The target is an SCP2 domain-containing protein from Anaeromyxobacter.

Target sequence: MRFGSREWIDAVIAALNRQADLSSALAGLGGDAAFVVEAERPVWPADVAAYARHARGRVVDWRFLDDPDDILELEPAYVVRAPYGAWKGLFNGADPVKAALSGRVRVEGDLEGLVRRSGYRYVVDAALAAVATEFP

Starting minibinder sequence: MDLKKLSLEELEKLVNAALEIFEKAVEKAKSKKEVKKIEEEKKKKMRGIREKLNDEQRKAARKAQRKFEEKMYKKRMKKKKKKKQ

Co-folded model of the target and the binder:
Amino acid sequence: MRFGSREWIDAVIAALNRQADLSSALAGLGGDAAFVVEAERPVWPADVAAYARHARGRVVDWRFLDDPDDILELEPAYVVRAPYGAWKGLFNGADPVKAALSGRVRVEGDLEGLVRRSGYRYVVDAALAAVATEFP
Amino acid sequence: MDLKKLSLEELEKLVNAALEIFEKAVEKAKSKKEVKKIEEEKKKKMRGIREKLNDEQRKAARKAQRKFEEKMYKKRMKKKKKKKQ
């Protein structure tokens, strides 16, 4: 499946929702999340933004945002923004703390609270490993 | 004040001025609890402004706020880098 496609996101969310630890990983987030894959030409020609809603320890809905600036209207608990190459690097095992310190990955929200919930990264990594991903 | 009479340029200046007030308050904050409170007040204020705008203005205001916040993020990253030296 192509990274960032509707089919890929559906598969990732299904894999996340199968993780037994997802509920506890989400318990402290307090709200929804938005993700922005920023353009890097020629491979990733335009920004792609997605908004994911969670309730009762599960991801219950998601959609693309036509305009990433709409995130301000939705007021999610967390926003993660990064160029395409940074997302690909994170998927391939790059250190997310290094990426955030360099400024390539920007996080809006309680990052310190998220880091204290170390199980969240394990849950996400397990879900991503369950999905066959093709990077363009 | 009727915000719908503002040009897009005037609106951007208003948005930046409002955001600057909150950015300075965050710089002075002494705790994470204070920062969270200031950020909630900012969300409420900026939502209140956007609700008084027409569709074109509302889109411009969102763009202006994102541009401002990206600039402040870059400034904070430069500051952290200098502290490590």

All structures and outcomes here are computed predictions, and none has been checked by experiment.

## Arg62Pro and Glu70Arg

Is a gain, a loss or no change in binding predicted from the binder changes Arg62Pro and Glu70Arg?

A large loss. In the starting binder's third helix, Arg62 forms salt bridges with the target's Asp70 and Glu73, while Glu70 pairs with the target's Arg106. The variant has no reliable modelled position on the target. Proline removes a charge and tends to disrupt helices, and Arg70 would face a like charge, so either change could be responsible.

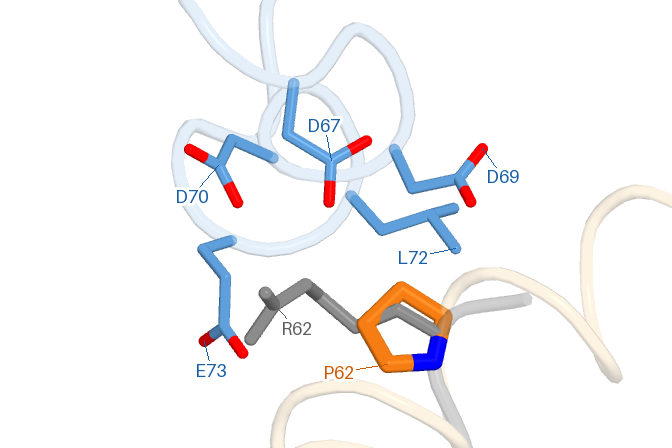
Arg62Pro overlaid on the earlier pose, with the old side chain gray, the new one orange and target residues, including Asp69, Asp70 and Glu73, blue. These views use one predicted model apiece and draw its polar contacts as dashes; the text goes by what most predictions agree on, which may be fewer bonds.

## Arg50Lys and Glu70Gln

Do Arg50Lys and Glu70Gln make the modelled binder–target association less stable?

Yes, much less stable. Arg50, in the binder's second helix, forms a salt bridge with the target's Glu73 and a hydrogen bond to the target backbone at Leu72. Lysine keeps the charge but offers fewer hydrogen bonds, and neutral Gln70 cannot form a salt bridge with the target's Arg106. Both may matter, though no trustworthy complex emerges to inspect.

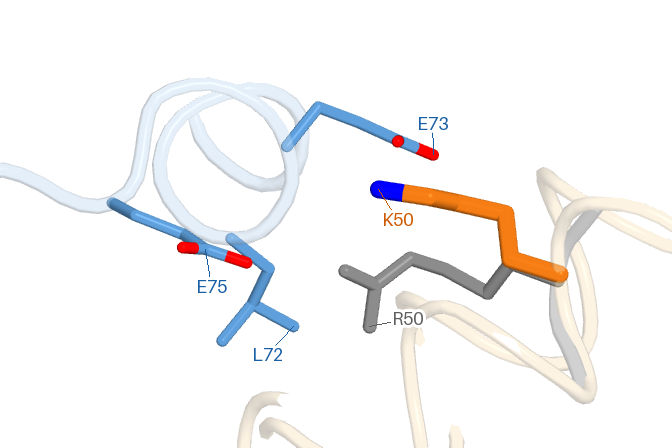
Arg50Lys laid onto the earlier pose, beside target Leu72, Glu73 and Glu75.

## Glu70Asp and Met77Gln

Would the variant with Glu70Asp and Met77Gln bind less well than the starting design?

No, it is predicted to bind far better, and it becomes the parent sequence for further changes. The binder's shorter Asp70 keeps the salt bridge to the target's Arg106. Further along the third helix, Met77 rested against the target's Gly103, whereas Gln77 only grazes that loop at Ser102 and Gly103. These contacts do not explain so large a gain, and neither change can be credited alone.

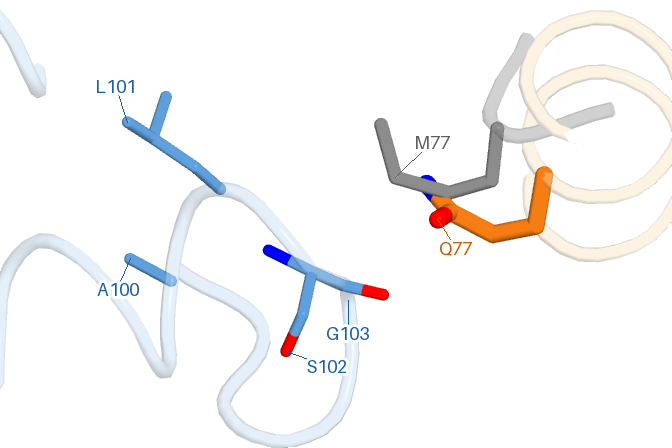
Met77Gln beside target Ser102 and Gly103.

## Arg58Lys and Arg62His

Is the variant with Arg58Lys and Arg62His likely to gain or lose affinity?

Likely to lose a great deal. Both arginines reach from the binder's third helix to the target's Glu73, and Arg62 also pairs with the target's Asp70. The variant cannot be placed with confidence. Lysine has a smaller charged tip and histidine is mostly neutral, so together they probably suit this acidic target helix less well.

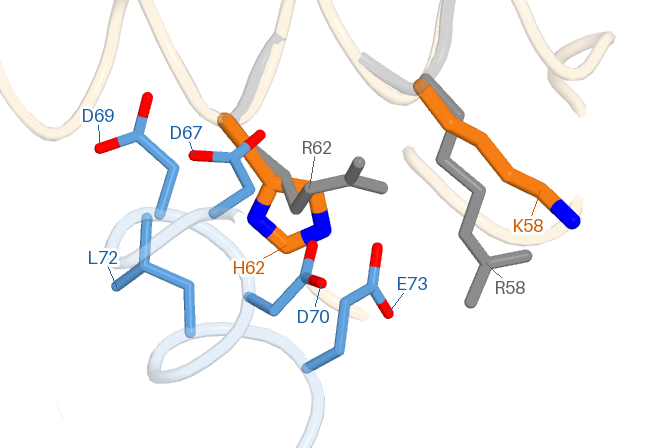
Arg58Lys and Arg62His overlaid on the earlier pose, near target Asp69, Asp70 and Glu73.

## Arg50Tyr

Does Arg50Tyr bring a gain, a loss or no change in predicted binding?

A loss. In the parent sequence, Arg50 bridges to the target's Glu73 and Glu75 and hydrogen-bonds to its Leu72 backbone. Tyrosine still lies against Glu73 but makes none of those polar contacts. An aromatic ring appears to be a poor substitute for a positive charge between two acids.

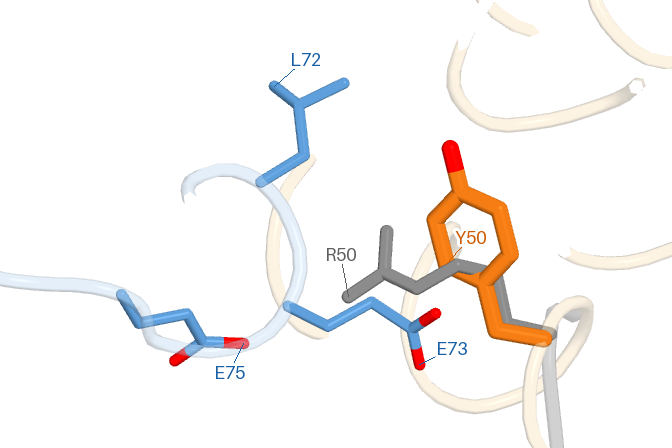
Arg50Tyr with target Leu72, Glu73 and Glu75.

## Arg47Val and Glu69Arg

Do Arg47Val and Glu69Arg make the computed association less stable?

Yes, far less, and the binding arrangement becomes uncertain. Valine cannot keep the salt bridge from Arg47, in the binder's second helix, to the target's Glu75. The binder's Glu69 sits near the target's Glu108, so reversing its charge looks helpful, but the target's Arg81 and Arg106 are also nearby and might repel an arginine. The two effects cannot be separated.

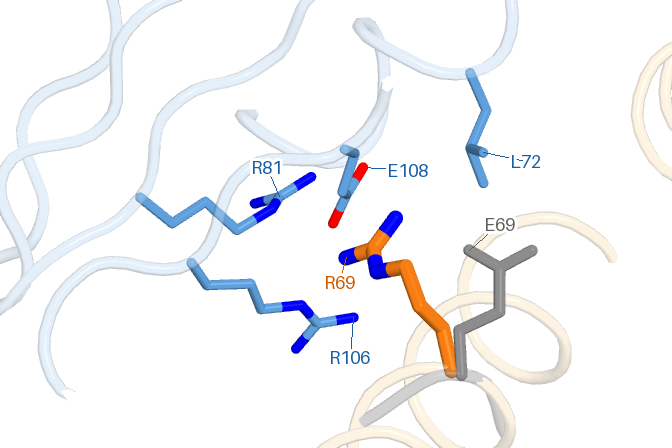
Glu69Arg laid onto the earlier pose, among target Arg81, Arg106 and Glu108.

## Lys63Arg

Would the Lys63Arg variant bind less well than the parent sequence?

No, it is expected to bind better, and the change is carried forward. Lys63, in the binder's third helix, hardly reaches the target's Asp69. Arginine settles against it and forms a salt bridge, plausibly thanks to its longer reach and broader charged group. A backbone hydrogen bond also appears between the binder's Glu69 and the target's Arg106.

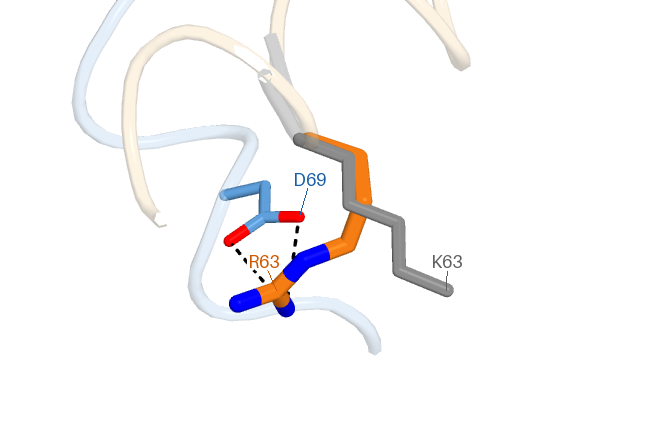
Lys63Arg next to target Asp69.

## Lys59His and Tyr73Asp

Is affinity likely to rise or fall with Lys59His and Tyr73Asp?

It is predicted to fall sharply, leaving no dependable pose. The binder's Lys59 only brushes the target's Asp67, but Tyr73 lies against the target's Arg106 and hydrogen-bonds to its Gly103 backbone. Aspartate is probably too short to do both jobs. That makes Tyr73Asp the likelier cause, although this pair does not isolate it.

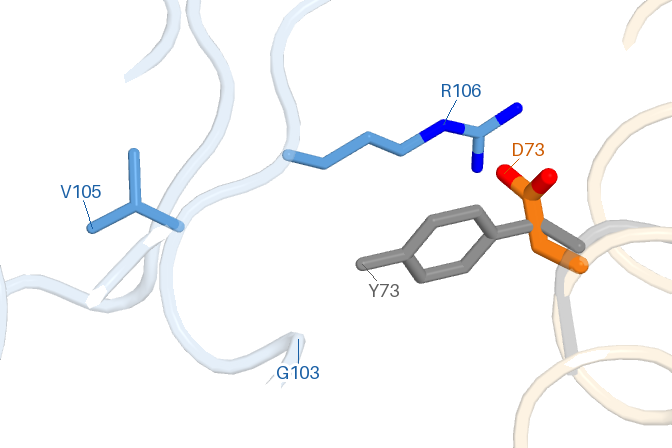
Tyr73Asp overlaid on the earlier pose, near target Gly103, Val105 and Arg106.

## Arg50Tyr with Arg63 in place

Gain, loss or no change from Arg50Tyr, now that the parent sequence carries Arg63?

A large loss in predicted binding. Tyr50 again touches the target's Glu73 while giving up both salt bridges and the backbone hydrogen bond. Elsewhere, the binder's Arg66 gains contact with the target's Leu72, but Arg63 loses its bridge to the target's Asp69. The disturbance thus seems to spread into the binder's third helix.

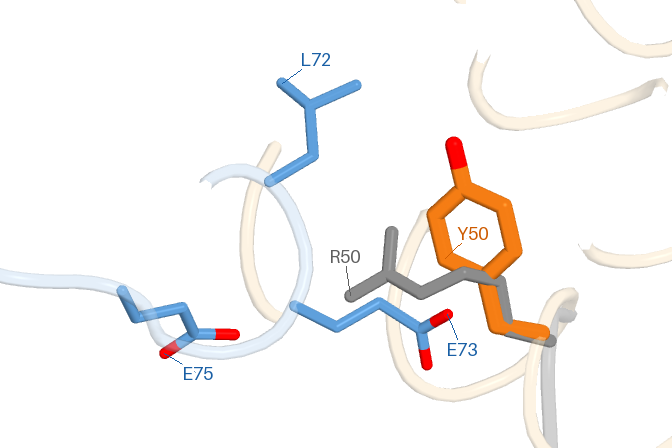
Arg50Tyr facing target Leu72, Glu73 and Glu75.

## Met46Leu and Tyr73Glu

Do Met46Leu and Tyr73Glu destabilize the modelled association?

Yes, greatly, and no convincing bound arrangement remains. Met46, in the binder's second helix, has no lasting contact with the target, so any effect there may be indirect. Glutamate at binder position 73 could attract the target's Arg106, but it lacks the ring and hydroxyl with which tyrosine spans the target's Arg106 and Gly103.

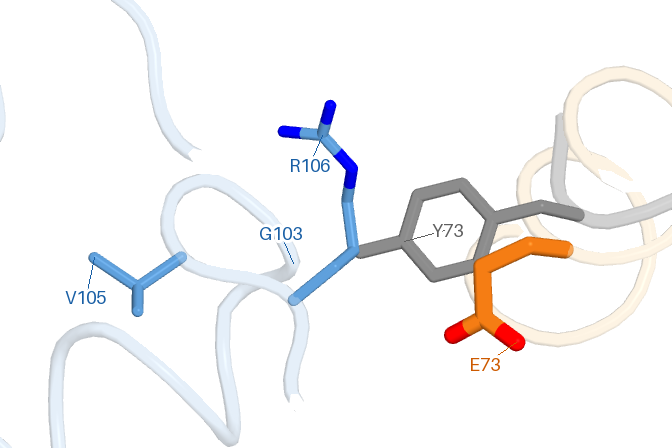
Tyr73Glu with target Gly103, Val105 and Arg106.

## Lys43Tyr and Tyr73Glu

Would a variant combining Lys43Tyr and Tyr73Glu bind less well than the parent sequence?

Yes, it is predicted to bind far less well. Lys43, in the binder's second helix, lightly touches the target's Glu75 and Pro76. Tyrosine there removes a positive charge near an acid and adds bulk, which may compound the loss of the binder's Tyr73. The variant's placement is too uncertain to reveal new contacts.

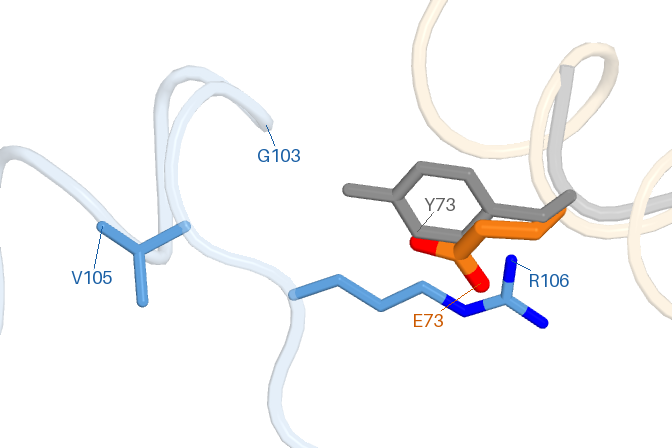
Tyr73Glu laid onto the earlier pose, beside target Gly103, Val105 and Arg106.

## Tyr73Glu

Is Tyr73Glu on its own likely to gain or lose affinity for the target?

Likely to lose affinity. The new glutamate still contacts the target's Arg106, but the hydrogen bond to its Gly103 disappears. Arg106 also loses its salt bridge with the binder's Asp70 and its backbone hydrogen bond with the binder's Glu69. Moving clear of the binder's like-charged Arg66 apparently does not compensate. The loss is milder than with Met46Leu or Lys43Tyr added, suggesting that each carried a further cost.

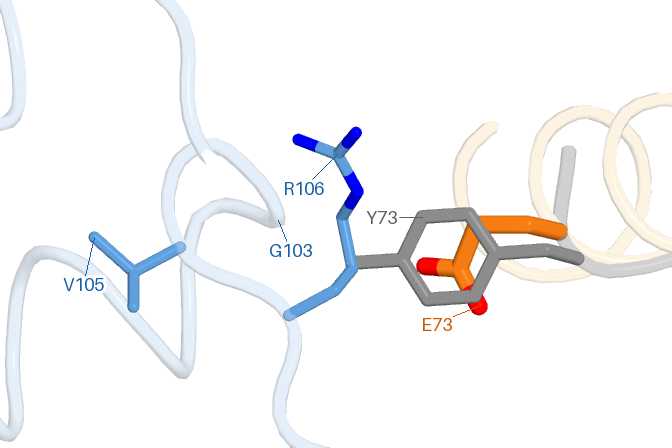
Tyr73Glu near target Gly103, Val105 and Arg106.

## Val15Leu

Gain, loss or no change from Val15Leu?

Essentially no change in predicted binding. Position 15 lies in the binder's first helix, and neither valine nor leucine makes a persistent contact with the target. Exchanging similar hydrophobic side chains there seems to be tolerated, and the parent sequence keeps Val15.

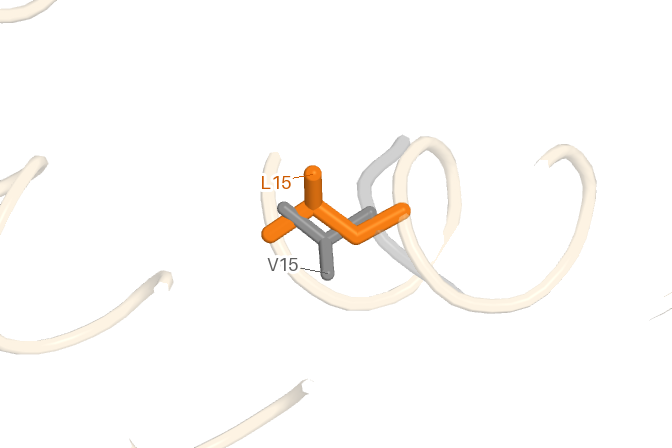
Val15Leu, with no target residue close enough to be drawn.

## Arg50Tyr and Glu69Leu

Do Arg50Tyr and Glu69Leu make the predicted complex less stable?

Yes, much less stable, with no well-defined pose. Tyrosine again removes the charge that pairs with the target's Glu73 and Glu75. The binder's Glu69 has a backbone hydrogen bond with the target's Arg106, which leucine could in principle retain. Arg50Tyr alone already causes a large loss in this parent sequence, so little can be inferred about Glu69Leu.

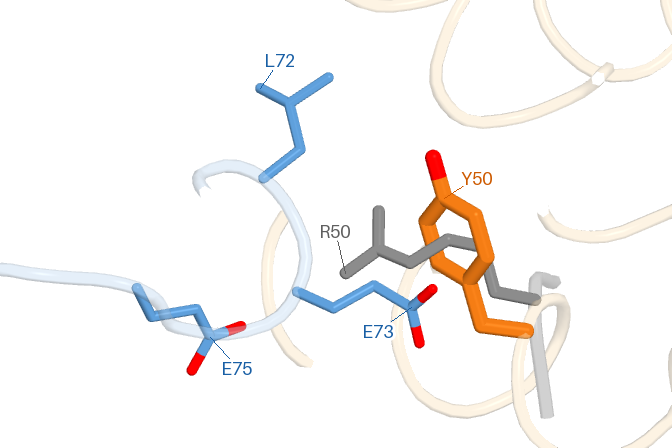
Arg50Tyr beside target Leu72, Glu73 and Glu75.

## Leu14Glu and Arg66Val

Would the variant with Leu14Glu and Arg66Val bind less well than the parent sequence?

No, it is predicted to bind better, and both changes are kept. The binder's Arg66 paired with the target's Glu108 but sat close to its Arg81 and Arg106. Valine gives up that bridge and nestles against the target's Asp69 and Leu72. The binder's Arg62 also gains contact with Leu72, while its Glu69 loses the backbone hydrogen bond to Arg106.

Less repulsion and closer packing could explain the gain. Position 14, in the binder's first helix, has no steady target contact before or after, but an indirect contribution cannot be excluded.

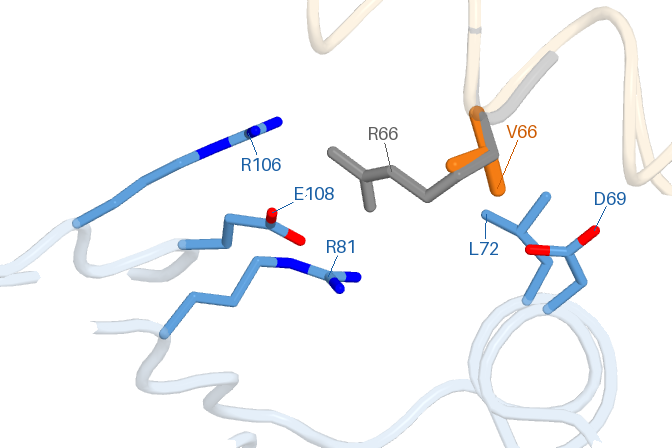
Arg66Val among target Asp69, Leu72, Arg81, Arg106 and Glu108.

## Asp70Val and Gln77Met

Are Asp70Val and Gln77Met likely to raise or lower affinity?

They are expected to lower it greatly, and the complex is no longer reliably modelled. Valine cannot replace the salt bridge from the binder's Asp70 to the target's Arg106, while Met77 restores the starting residue near the target's Gly103. The missing charge is a plausible cause, though the return to methionine may also undo part of the earlier gain.

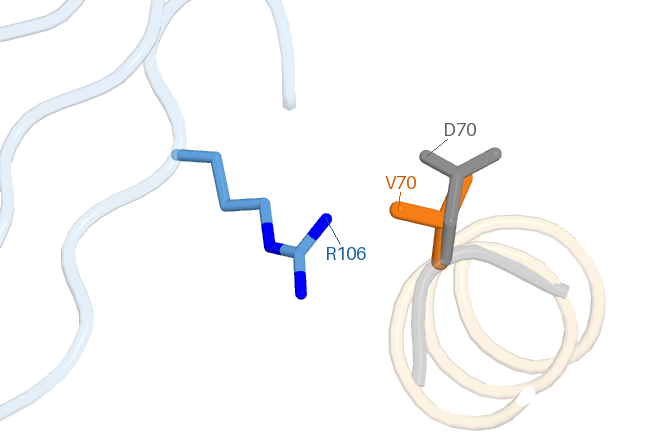
Asp70Val overlaid on the earlier pose, next to target Arg106.

## Arg50Tyr with Glu14 and Val66 in place

Gain, loss or no change from Arg50Tyr in the updated parent sequence?

A large predicted loss. Arg50 still ties the binder to the target's Leu72, Glu73 and Glu75, and this time the tyrosine variant finds no credible pose. Losses in three different parent sequences suggest that improvements elsewhere do not replace these polar contacts.

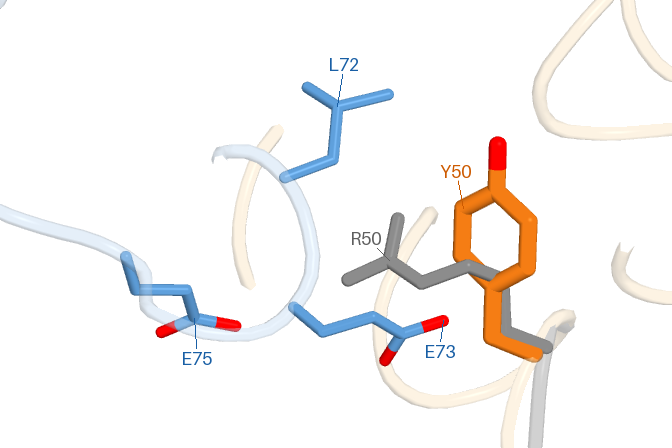
Arg50Tyr laid onto the earlier pose, near target Leu72, Glu73 and Glu75.

## Arg50Lys

Does Arg50Lys alone make the modelled association less stable?

Yes, far less stable, and the binder's placement becomes doubtful. Since lysine is also positive, charge alone appears insufficient. Arginine's flat guanidinium group donates hydrogen bonds in several directions, which probably lets it engage the target's Glu73, Glu75 and Leu72 backbone at once.

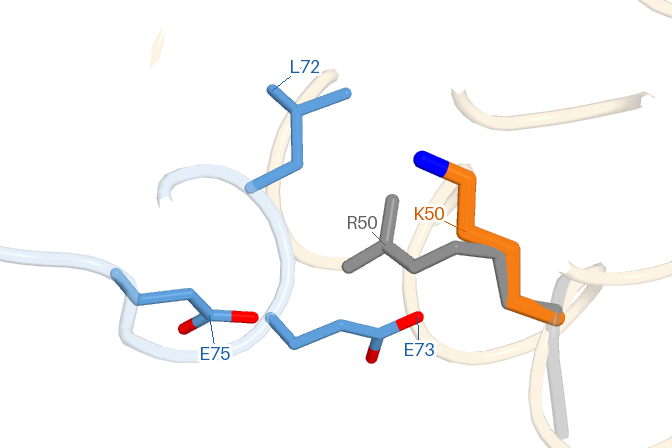
Arg50Lys overlaid on the earlier pose, facing target Leu72, Glu73 and Glu75.

## Asp70Arg

Would the Asp70Arg variant bind less well than the parent sequence?

Yes, it is predicted to bind much less well. The change puts a positive side chain where the binder's Asp70 paired with the target's Arg106. No reliable structure shows the result, but attraction presumably turns into repulsion. This fits the losses in every paired variant that removed the acid at this position.

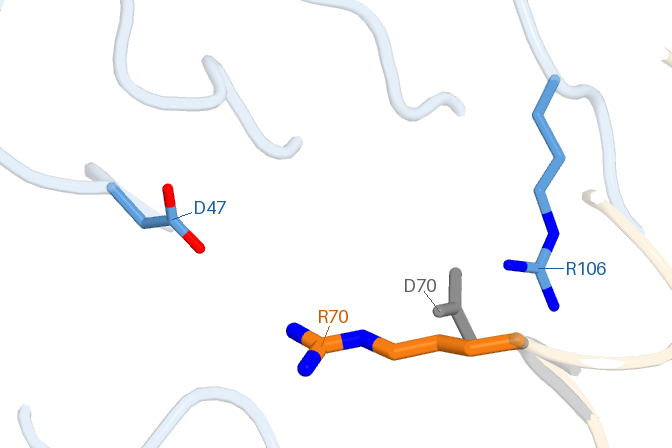
Asp70Arg laid onto the earlier pose, with target Asp47 and Arg106.

## The final design

The best design overall carries Leu14Glu, Lys63Arg, Arg66Val, Glu70Asp and Met77Gln. It is predicted to bind far better than the starting design, and its interface is modelled with confidence.

Final sequence: MDLKKLSLEELEKEVNAALEIFEKAVEKAKSKKEVKKIEEEKKKKMRGIREKLNDEQRKAARRAQVKFEDKMYKKRQKKKKKKKQ

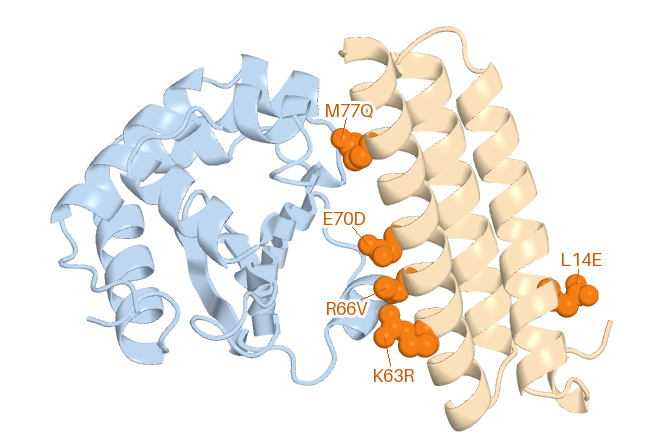
The whole final complex, with the target pale blue, the binder pale orange and side chains that differ from the start as orange spheres.

## What does this target want from a binder?

The predictions favor arginines facing the target's acidic stretch of Asp69, Asp70, Glu73 and Glu75. The evidence is clearest at binder positions 50 and 63, where arginine outperforms lysine in single changes. The binder's Arg47, Arg58 and Arg62 also form salt bridges there, though they are changed only in pairs. Its Lys32 and Lys36, never varied, pair with the target's Glu112 and Asp110 respectively.

Around the target's Arg106, the predictions favor an acid at binder position 70 and tyrosine at 73, which also reaches the target backbone at Gly103. Between these regions, a small hydrophobic residue at binder position 66 appears to suit the target's Leu72. Val66 arrives together with Glu14, however, as Asp70 does with Gln77, so their separate contributions are unknown.

The changes to avoid, on these predictions, are replacing the binder's Arg50 with tyrosine or even lysine, removing or reversing the negative charge at position 70, and exchanging Tyr73 for an acid.